Mutating an antibody Fv against a DUF982 domain-containing protein

The target was a DUF982 domain-containing protein from the Rhizobium/Agrobacterium group: MHPNEIPKPTEIEWQPVMVTFPDGRVHKICGPLEAFEVLSCEPEDKLYLNAKLCCRLAMERKMSADKARLAFIAATLERMLKVV

The starting Fv, numbered sequentially along each chain: VH: QVQLTESGPGLVAPSQSLSITCTVSGFSLTDLIVHWVRQPPGKGLEWLVVIFFAGRKYYNSALKSRLSISKDNSKSQVFLKMNSLQTDDTAMYYCARLMSMRYWGQGTTLTVSS VL: DIELTQSPATLSVTPGDSVSLSCRASQSVSNKLHWYQQKSHESPRLLIKYTSQSVSGIPSRFSGSGSGTDFTLSINSVETEDFGMYFCQQSRYGAYTFGGGTKLEIK

Modelled complex:
């Protein structure tokens, strides 16, 4: 293995996060790329921008997947509360 | 709203090079994941290449020696180059955004013919 | 490269029928399998992402299931507008390959 190989973004996974959307469907989010795409389909929001940055950093191996996962959970919890 | 528009030369001769452009509106290119996908007439979809928001690139292994991709953030453009064109490179060429390819352009036709 | 095998190649049905389209991967792609519809002279349209996630603007009659190597797109009560080509695509490993497609046509 070459020392300069960088893992592909799709190869990074985390312990799944279950997210309930306003339409009642539950989506299982298995990693930072999937999370980034969920957030990219939503209107811009300060918490979403932070979570997207953390997911990008995790995909670039500049932040742990666990820290990015926590940022994603925080962003989605705030938005789900607003839907109620 | 996100829009993607492909533009290219339309017709090229064999052995020449292709250069086609995907122009993206509605979002910053620094946040975009952009693919190129082609479809020969009457055939299925063939994934070619992706460029990620930090500039990291991944290529179809069978075509990697002939492909390059780049972007210009100030113009919101992604460029596909393909060398050594042959008639079987004739296809509709699409750009698409996100890993799940949520947003697609309308495509631009490339015909490779003498 | 991951090979995606779609079956059947052609599916002939009457509007109102419920159908299932199969996509099988040569090795596990986790949940990273997506489904697209393509009608004549149109760009592909994303129907289902990450195996079973809904996509805004897609009718609820479309649903997805499966995991690992075996995936299914289901269309409950096919409508005339649903006829066309259907492709699966995986994003676990590059190349990020498409399946060969299933043609859904009127019987």
């Amino acid at each position: 293995m070459h020392p300069n190989e960088i893992p592909k973004p799709t190869e990074i996974e985390w312990q799944p996060v279950m997210v309930t959307f306003p339409d009642g469907r539950v989506h299982k989010i298995c990693g930072p790329l999937e999370a980034f795409e969920v957030l990219s389909c939503e209107p811009e929001d300060k918490l979403y921008l932070n979570a997207k940055l953390c997911c990008r950093l995790a995909m670039e191996r500049k932040m742990s997947a666990d820290k990015a996962r926590l940022a994603f959970i925080a962003a989605t919890l705030e938005r789900m509360l607003k839907v109620v | 709203q996100v829009q993607l528009t492909e533009s290219g030369p339309g017709l090229v001769a064999p052995s020449q090079s292709l250069s086609i452009t995907c122009t993206v509106s509605g979002f910053s290119l620094t946040d975009l994941i952009v693919h190129w996908v082609r479809q020969p007439p009457g055939k299925g979809l063939e994934w070619l290449v992706v460029i990620f928001f930090a500039g990291r690139k991944y290529y179809n292994s069978a075509l990697k020696s002939r492909l390059s991709i780049s972007k210009d953030n100030s113009k919101s453009q992604v460029f596909l180059k393909m060398n050594s064109l042959q008639t079987d490179d004739t296809a509709m060429y699409y750009c698409a955004r996100l890993m799940s390819m949520r947003y697609w352009g309308q495509g631009t036709t490339l015909t490779v013919s003498s | 490269d991951i090979e995606l095998t779609q079956s059947p190649a052609t599916l002939s049905v009457t509007p109102g029928d419920s159908v299932s389209l199969s996509c099988r991967a040569s090795q596990s792609v986790s949940n990273k399998l997506h489904w697209y519809q393509q009608k004549s002279h149109e760009s592909p349209r994303l129907l289902i992402k990450y195996t079973s996630q809904s996509v805004s603007g897609i009718p609820s009659r479309f649903s997805g299931s499966g995991s690992g190597t075996d995936f299914t797109l289901s269309i409950n009560s096919v409508e005339t507008e649903d006829f066309g080509m259907y492709f699966c695509q995986q994003s676990r490993y590059g190349a990020y390959t498409f399946g060969g497609g299933t043609k859904l046509e009127i019987k």

All structures and binding effects here were predicted from computer-generated interfaces, and none was measured.

The first mutant combined heavy-chain (H:) mutations H:Y58L and H:L98G. H:Tyr58 in CDR-H2 had rested against target Lys8 and Pro9, and H:Leu98 in CDR-H3 against Glu37 (target residues carry no prefix). The model suggested that the pair left affinity lower than before. It could not place the mutant reliably, so lost packing was only a possible explanation.

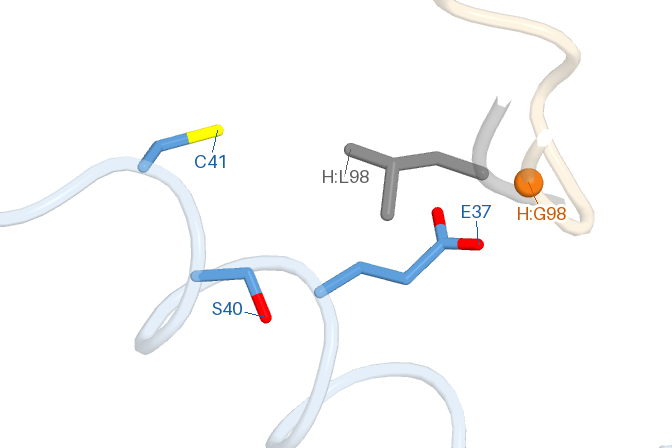
H:L98G beside target Glu37, Ser40 and Cys41, with the old side chain gray, the new one orange and target residues blue. Only one of the repeated predictions is pictured each time, with dashes for its possible hydrogen bonds; the text follows the consensus of the predictions, so the two can differ.

Next came H:T30A and H:I33V in CDR-H1, with L:S91R in the light chain's CDR-L3. H:Thr30 had grazed Arg56, H:Ile33 had grazed Leu33, and L:Ser91 had made a backbone hydrogen bond to Thr10. Introducing these mutations lowered predicted affinity. The binding geometry was uncertain; a bulky arginine may have crowded Thr10, but no single mutation could be blamed.

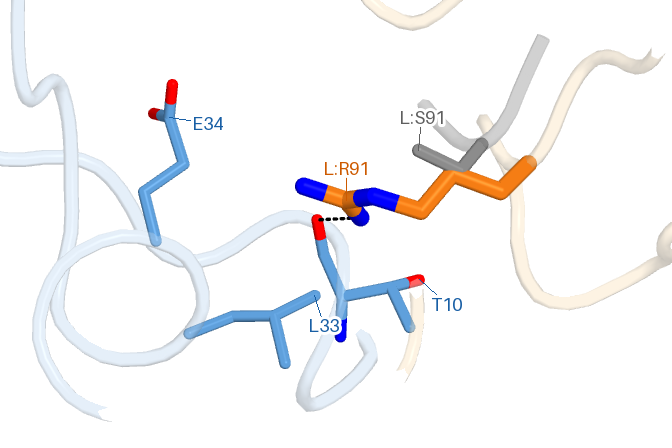
L:S91R with target Thr10, Leu33 and Glu34.

The third mutant carried H:T30L, H:F52W and L:R92K. H:Thr30 had brushed Arg56, H:Phe52 in CDR-H2 had lain against Pro9, and L:Arg92 in CDR-L3 had hydrogen-bonded to Thr10 through the backbone. With these in place, the modelled binder appeared to match the starting design, which was retained. H:Leu30 still brushed Arg56, the larger H:Trp52 added Leu33, and H:Ile33 met Phe36. However, L:Lys92 lost the hydrogen bond and H:Met99 left Thr10, so gains and losses may have cancelled.

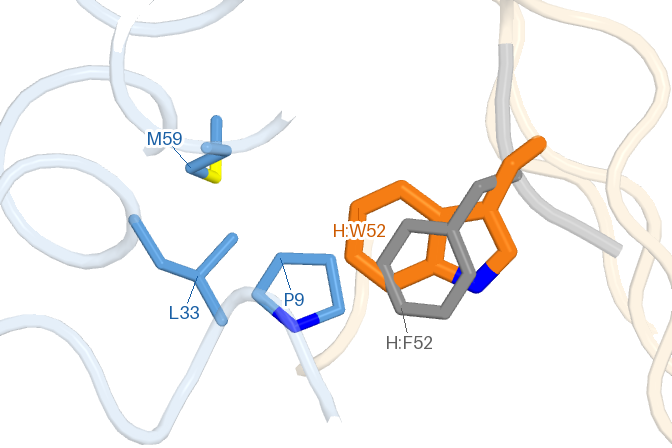
H:F52W with target Pro9, Leu33 and Met59.

H:Y58W, H:L98K and H:S100P changed the residue covering Lys8 and Pro9 and both H:Leu98 and H:Ser100 at Glu37. The serine had hydrogen-bonded to that glutamate through both backbone and side chain. The combination likely made a looser binder, by prediction, and gave no dependable structure. Proline has neither a backbone NH nor a hydroxyl, which made it a plausible but unconfirmed cause.

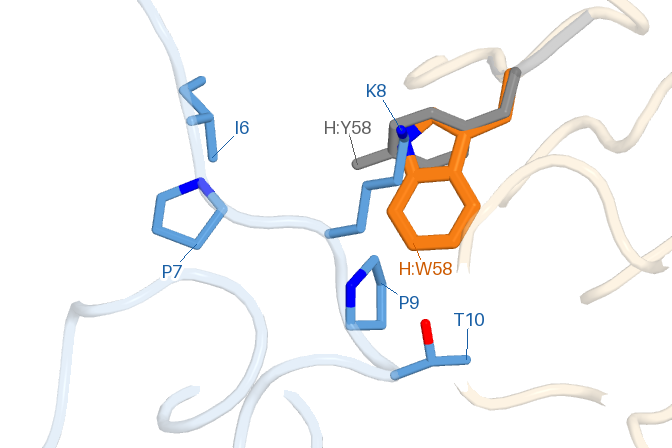
H:Y58W, laid onto the earlier design's pose, with target Ile6, Pro7, Lys8, Pro9 and Thr10.

H:Y58E and H:L98G again replaced the tyrosine at Lys8 and Pro9 and the leucine at Glu37. Following these mutations, the target was expected to be bound about as well as by the starting design, which stayed the best. H:Glu58 kept contact with Lys8, H:Gly98 hardly reached Glu37, and H:Arg56 came near the similarly charged Lys8. This differed from the first mutant only at H:58, suggesting that glutamate suited the lysine's surroundings better than leucine did.

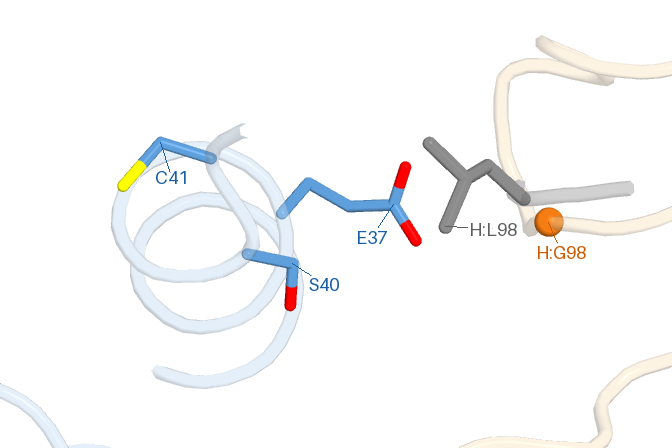
H:L98G with target Glu37, Ser40 and Cys41.

The sixth mutant had H:M99A, L:N31Q and L:Y96F. H:Met99 in CDR-H3 had contacted Thr10 and Leu33 and made a backbone hydrogen bond to Glu37. L:Asn31 in CDR-L1 had hydrogen-bonded to Glu34, and L:Tyr96 in CDR-L3 had sat against Thr10. The model suggested higher affinity, and all three were carried forward. H:Ala99 kept Leu33 and the backbone bond, L:Gln31 traded Glu34 for Cys30, and L:Phe96 stayed on Thr10. The methionine's bulk and the tyrosine's hydroxyl seemed dispensable, though the contacts did not clearly explain the gain.

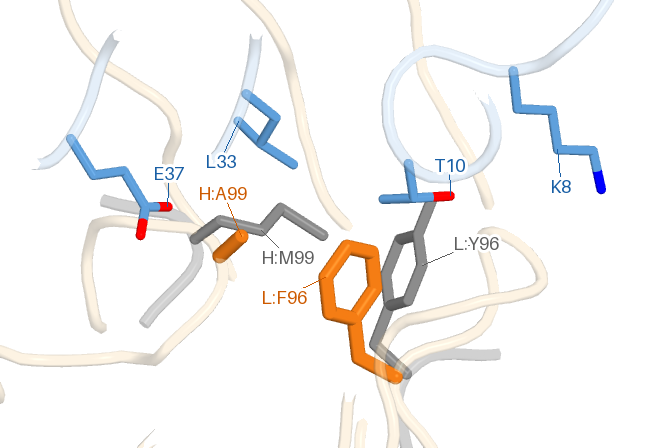
H:M99A and L:Y96F with target Lys8, Thr10, Leu33 and Glu37.

H:Y58K, L:S56T and L:R92S followed. H:Tyr58 had covered Lys8 and Pro9, L:Ser56 in CDR-L2 had had no lasting contact, and L:Arg92 had made its backbone bond to Thr10. Introducing them sharply lowered predicted affinity. The complex could not be modelled with confidence, but a lysine next to Lys8 may have been repelled.

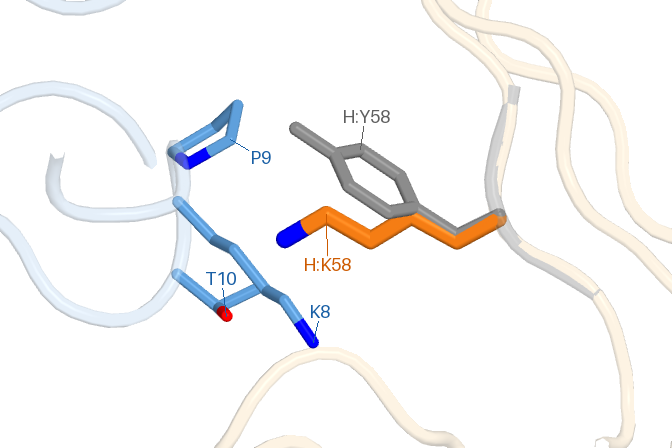
H:Y58K, laid onto the earlier design's pose, with target Lys8, Pro9 and Thr10.

L:S54T, on its own, changed a CDR-L2 serine that had a backbone hydrogen bond to Arg25, on a target strand. With it in place, the modelled binder appeared to match the best design so far, and the serine was kept. The threonine also hydrogen-bonded to Arg25, so its extra methyl group probably mattered little.

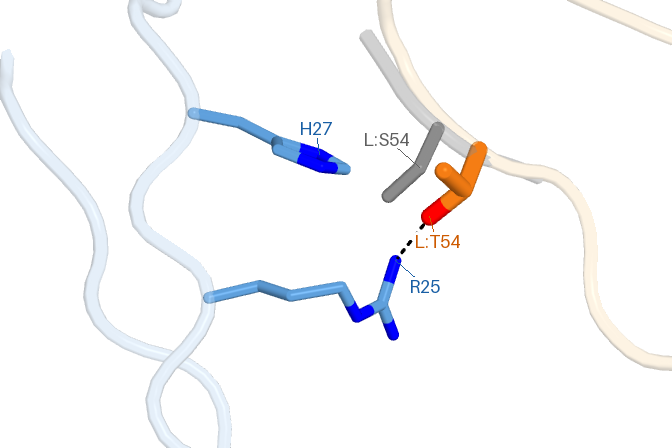
L:S54T with target Arg25 and His27.

H:R56E reversed the charge of a CDR-H2 residue that had hydrogen-bonded to the backbone of Met59. It likely made a tighter binder, according to the model, and was kept. H:Glu56 formed a salt bridge with Arg61. Since this was a lone mutation, the credit was its own, and the probable reason was that an acid suited the region near Arg61 and Lys8 better than another positive charge.

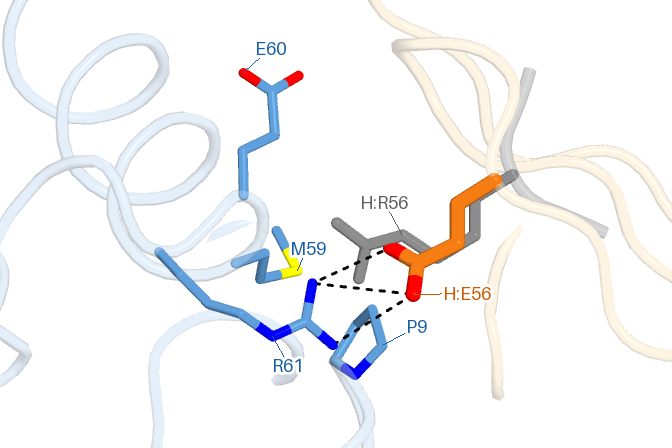
H:R56E with target Pro9, Met59, Glu60 and Arg61.

The tenth mutant combined H:F27Y, H:Y58K and L:R92T. H:Phe27 in CDR-H1 had lain against Glu44, H:Tyr58 against Lys8 and Pro9, and L:Arg92 had bonded to Thr10. The target was expected to be bound worse than by the best design so far. H:Tyr27 only skimmed Ser40, Asp45 and Lys52, while H:Lys58 sat close to the like charge of Lys8. L:Thr92 lost steady contact, and backbone bonds from L:Tyr93 to Lys8 and L:Gly94 to Thr10 disappeared. Repulsion and a loosened CDR-L3 could both have contributed.

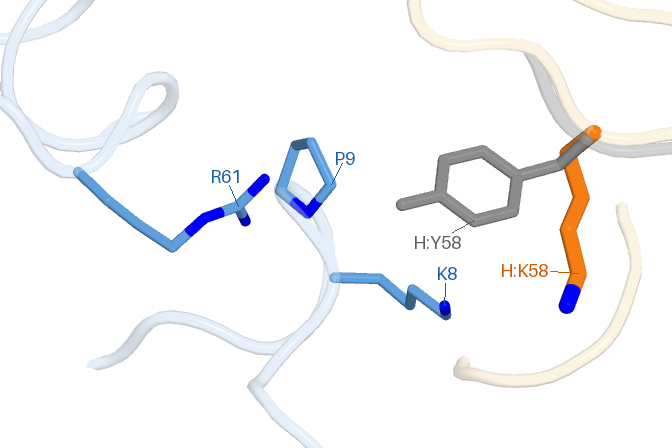
H:Y58K with target Lys8, Pro9 and Arg61.

H:D31T replaced a CDR-H1 aspartate that, in the best design so far, only lightly touched Phe36, Lys52 and Arg56. The model suggested that affinity stayed about where it was, and the mutation was not adopted. H:Thr31 brushed Phe36 and Arg56, while H:Arg97 gained a salt bridge with Glu42 and L:Ser52 a backbone bond to Arg25. The acid apparently contributed little here, or the new contacts made up for it.

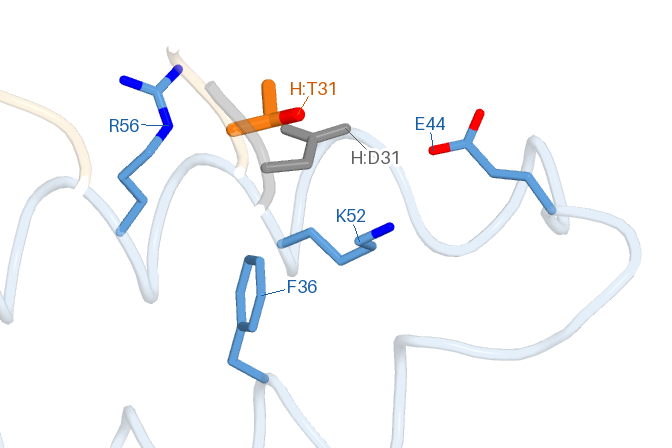
H:D31T with target Phe36, Glu44, Lys52 and Arg56.

H:D31L, H:F53N and H:E56L changed that same aspartate, the CDR-H2 phenylalanine lying across Phe36, Arg56 and Met59, and the glutamate paired with Arg61. Introducing them caused a large drop in predicted affinity. H:Leu31 settled against Phe36 and Lys52, but H:Asn53 retained only Arg56, and H:Leu56 merely grazed Pro9 and Met59. Removing an aromatic ring from a partly hydrophobic patch, along with acids near basic residues, probably cost more than the leucines returned.

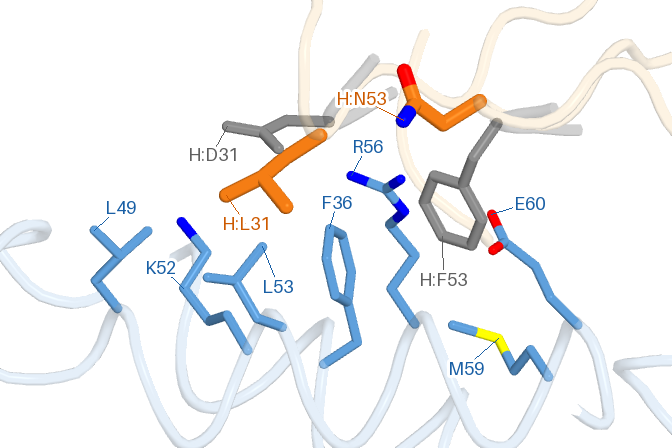
H:F53N and H:D31L with target Phe36, Leu49, Lys52, Leu53, Arg56, Met59 and Glu60.

H:F27E and L:K32F came next. H:Phe27 had contacted Glu44, while L:Lys32 in CDR-L1 had a salt bridge with Glu13 and a hydrogen bond to the Thr10 backbone. With these in place, the modelled binder appeared to underperform the best design so far. H:Glu27 made no lasting contact, and L:Phe32 lay against Thr10 and Glu13 without the polar bonds. The H:Glu56 salt bridge and the L:Tyr93 and L:Gly94 backbone bonds also went. This acidic area probably preferred lysine, although H:Glu27 may also have been repelled by Glu44.

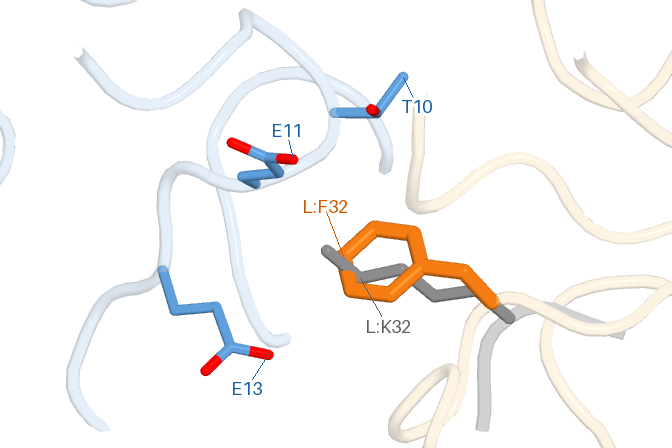
L:K32F with target Thr10, Glu11 and Glu13.

The fourteenth mutant carried H:V34L, H:F52W and H:R102Q. Only H:Phe52 had made steady target contact, at Pro9. The set likely made a tighter binder, by prediction, and was carried forward. H:Trp52 spanned Pro9, Thr10 and Leu33, and H:Ile33 met Phe36, though H:Ala54 left Glu60 and L:Tyr93 lost its bond to Lys8. H:Leu34 and H:Gln102 stayed off the target. The broader ring plausibly helped, but it had also been in the third mutant, which gained nothing, so its partners or the background could have mattered.

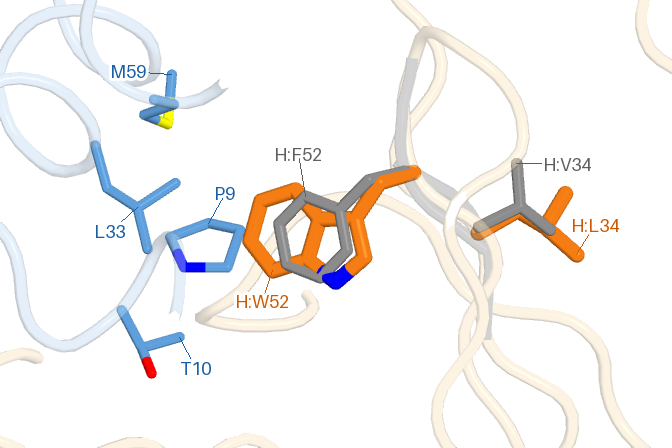
H:F52W and H:V34L with target Pro9, Thr10, Leu33 and Met59.

L:Y50R and L:R92L replaced a CDR-L2 tyrosine that lay against Glu34 and hydrogen-bonded to Glu37, and the arginine bonded to Thr10. Following these mutations, the target was expected to be bound worse than by the best design so far. L:Arg50 contacted Cys30 and formed a salt bridge with Glu34, and L:Tyr93 reached Met1 and Glu11, but L:Leu92 only skimmed Thr10. The new contacts apparently did not repay the lost hydrogen bonds to Glu37 and Thr10.

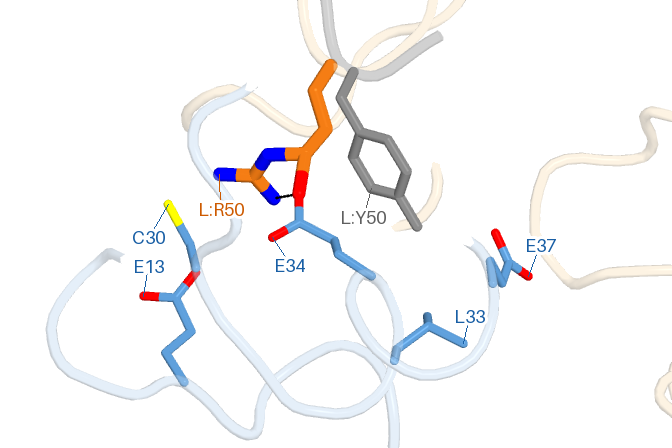
L:Y50R with target Glu13, Cys30, Leu33, Glu34 and Glu37.

H:L29M and H:T30A changed neighbours in CDR-H1. H:Leu29 had had no steady contact, and H:Thr30 had a backbone hydrogen bond to Arg56. The model suggested higher affinity, and both were kept. H:Met29 stayed off the target and H:Ala30 preserved the bond. H:Phe53 left Phe36 and joined H:Ala54 against Glu60, while H:Asp31 was no longer near the like charge of Glu44. The benefit may therefore have come indirectly, from a shift in the loops.

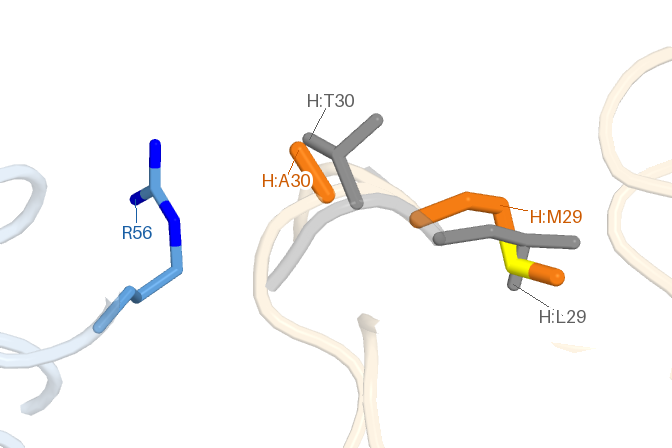
H:T30A and H:L29M with target Arg56.

H:E56D and L:V55L altered the glutamate paired with Arg61 and a CDR-L2 valine that grazed Arg25. Introducing them raised predicted affinity, and both were kept. H:Asp56 had no steady contact, and L:Leu55 still only grazed Arg25. L:Lys32 exchanged its Thr10 bond for a salt bridge with Glu34, L:Ser54 gained a backbone bond to His27, and H:Tyr58 left Pro9. The light-chain contacts may have supplied the gain, and the Arg61 salt bridge itself seemed unnecessary.

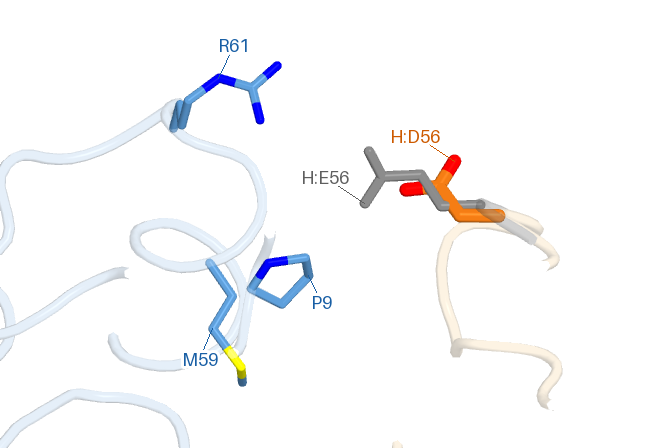
H:E56D with target Pro9, Met59 and Arg61.

That mutant was the best overall, with a confidently modelled interface and predicted binding far better than the start: VH: QVQLTESGPGLVAPSQSLSITCTVSGFSMADLILHWVRQPPGKGLEWLVVIWFAGDKYYNSALKSRLSISKDNSKSQVFLKMNSLQTDDTAMYYCARLASMQYWGQGTTLTVSS VL: DIELTQSPATLSVTPGDSVSLSCRASQSVSQKLHWYQQKSHESPRLLIKYTSQSLSGIPSRFSGSGSGTDFTLSINSVETEDFGMYFCQQSRYGAFTFGGGTKLEIK

It carried H:L29M, H:T30A, H:V34L, H:F52W, H:R56D, H:M99A, H:R102Q, L:N31Q, L:V55L and L:Y96F.

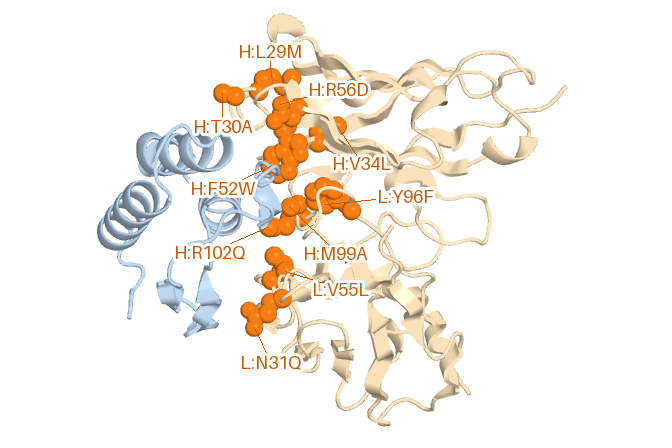
The final complex, with the target pale blue, the binder pale orange and side chains that differ from the start as orange spheres.

Overall, the predictions favored aromatic cover for the target's nonpolar surfaces: H:Trp52 over Pro9, Thr10 and Leu33, L:Phe96 at Thr10, and H:Phe53 along Arg56, Met59 and Glu60. On the acidic side they favored hydrogen bonds to Glu37 from H:Ser100, L:Tyr50 and the backbone of a small H:Ala99, with L:Lys32 pairing with Glu13 and Glu34. L:Arg92 held Thr10 through a backbone bond, and L:Gln53 and L:Ser54 supplied polar contacts to the strand bearing Arg25, His27 and Lys28. Near Lys8 and Arg61, they favored an acid at H:56 and tyrosine or glutamate at H:58. H:Asp31 ended up paired with Lys52 and Arg56, although threonine had been tolerated there earlier.

The predictions argued against positive charge at H:56 or H:58, proline at H:100, a small polar residue at H:53, and replacing L:Lys32, L:Tyr50 or the basic residue at L:92. Apart from the charge at H:56, these warnings came from combined mutations, so they were better evidence about the combinations than about any one residue.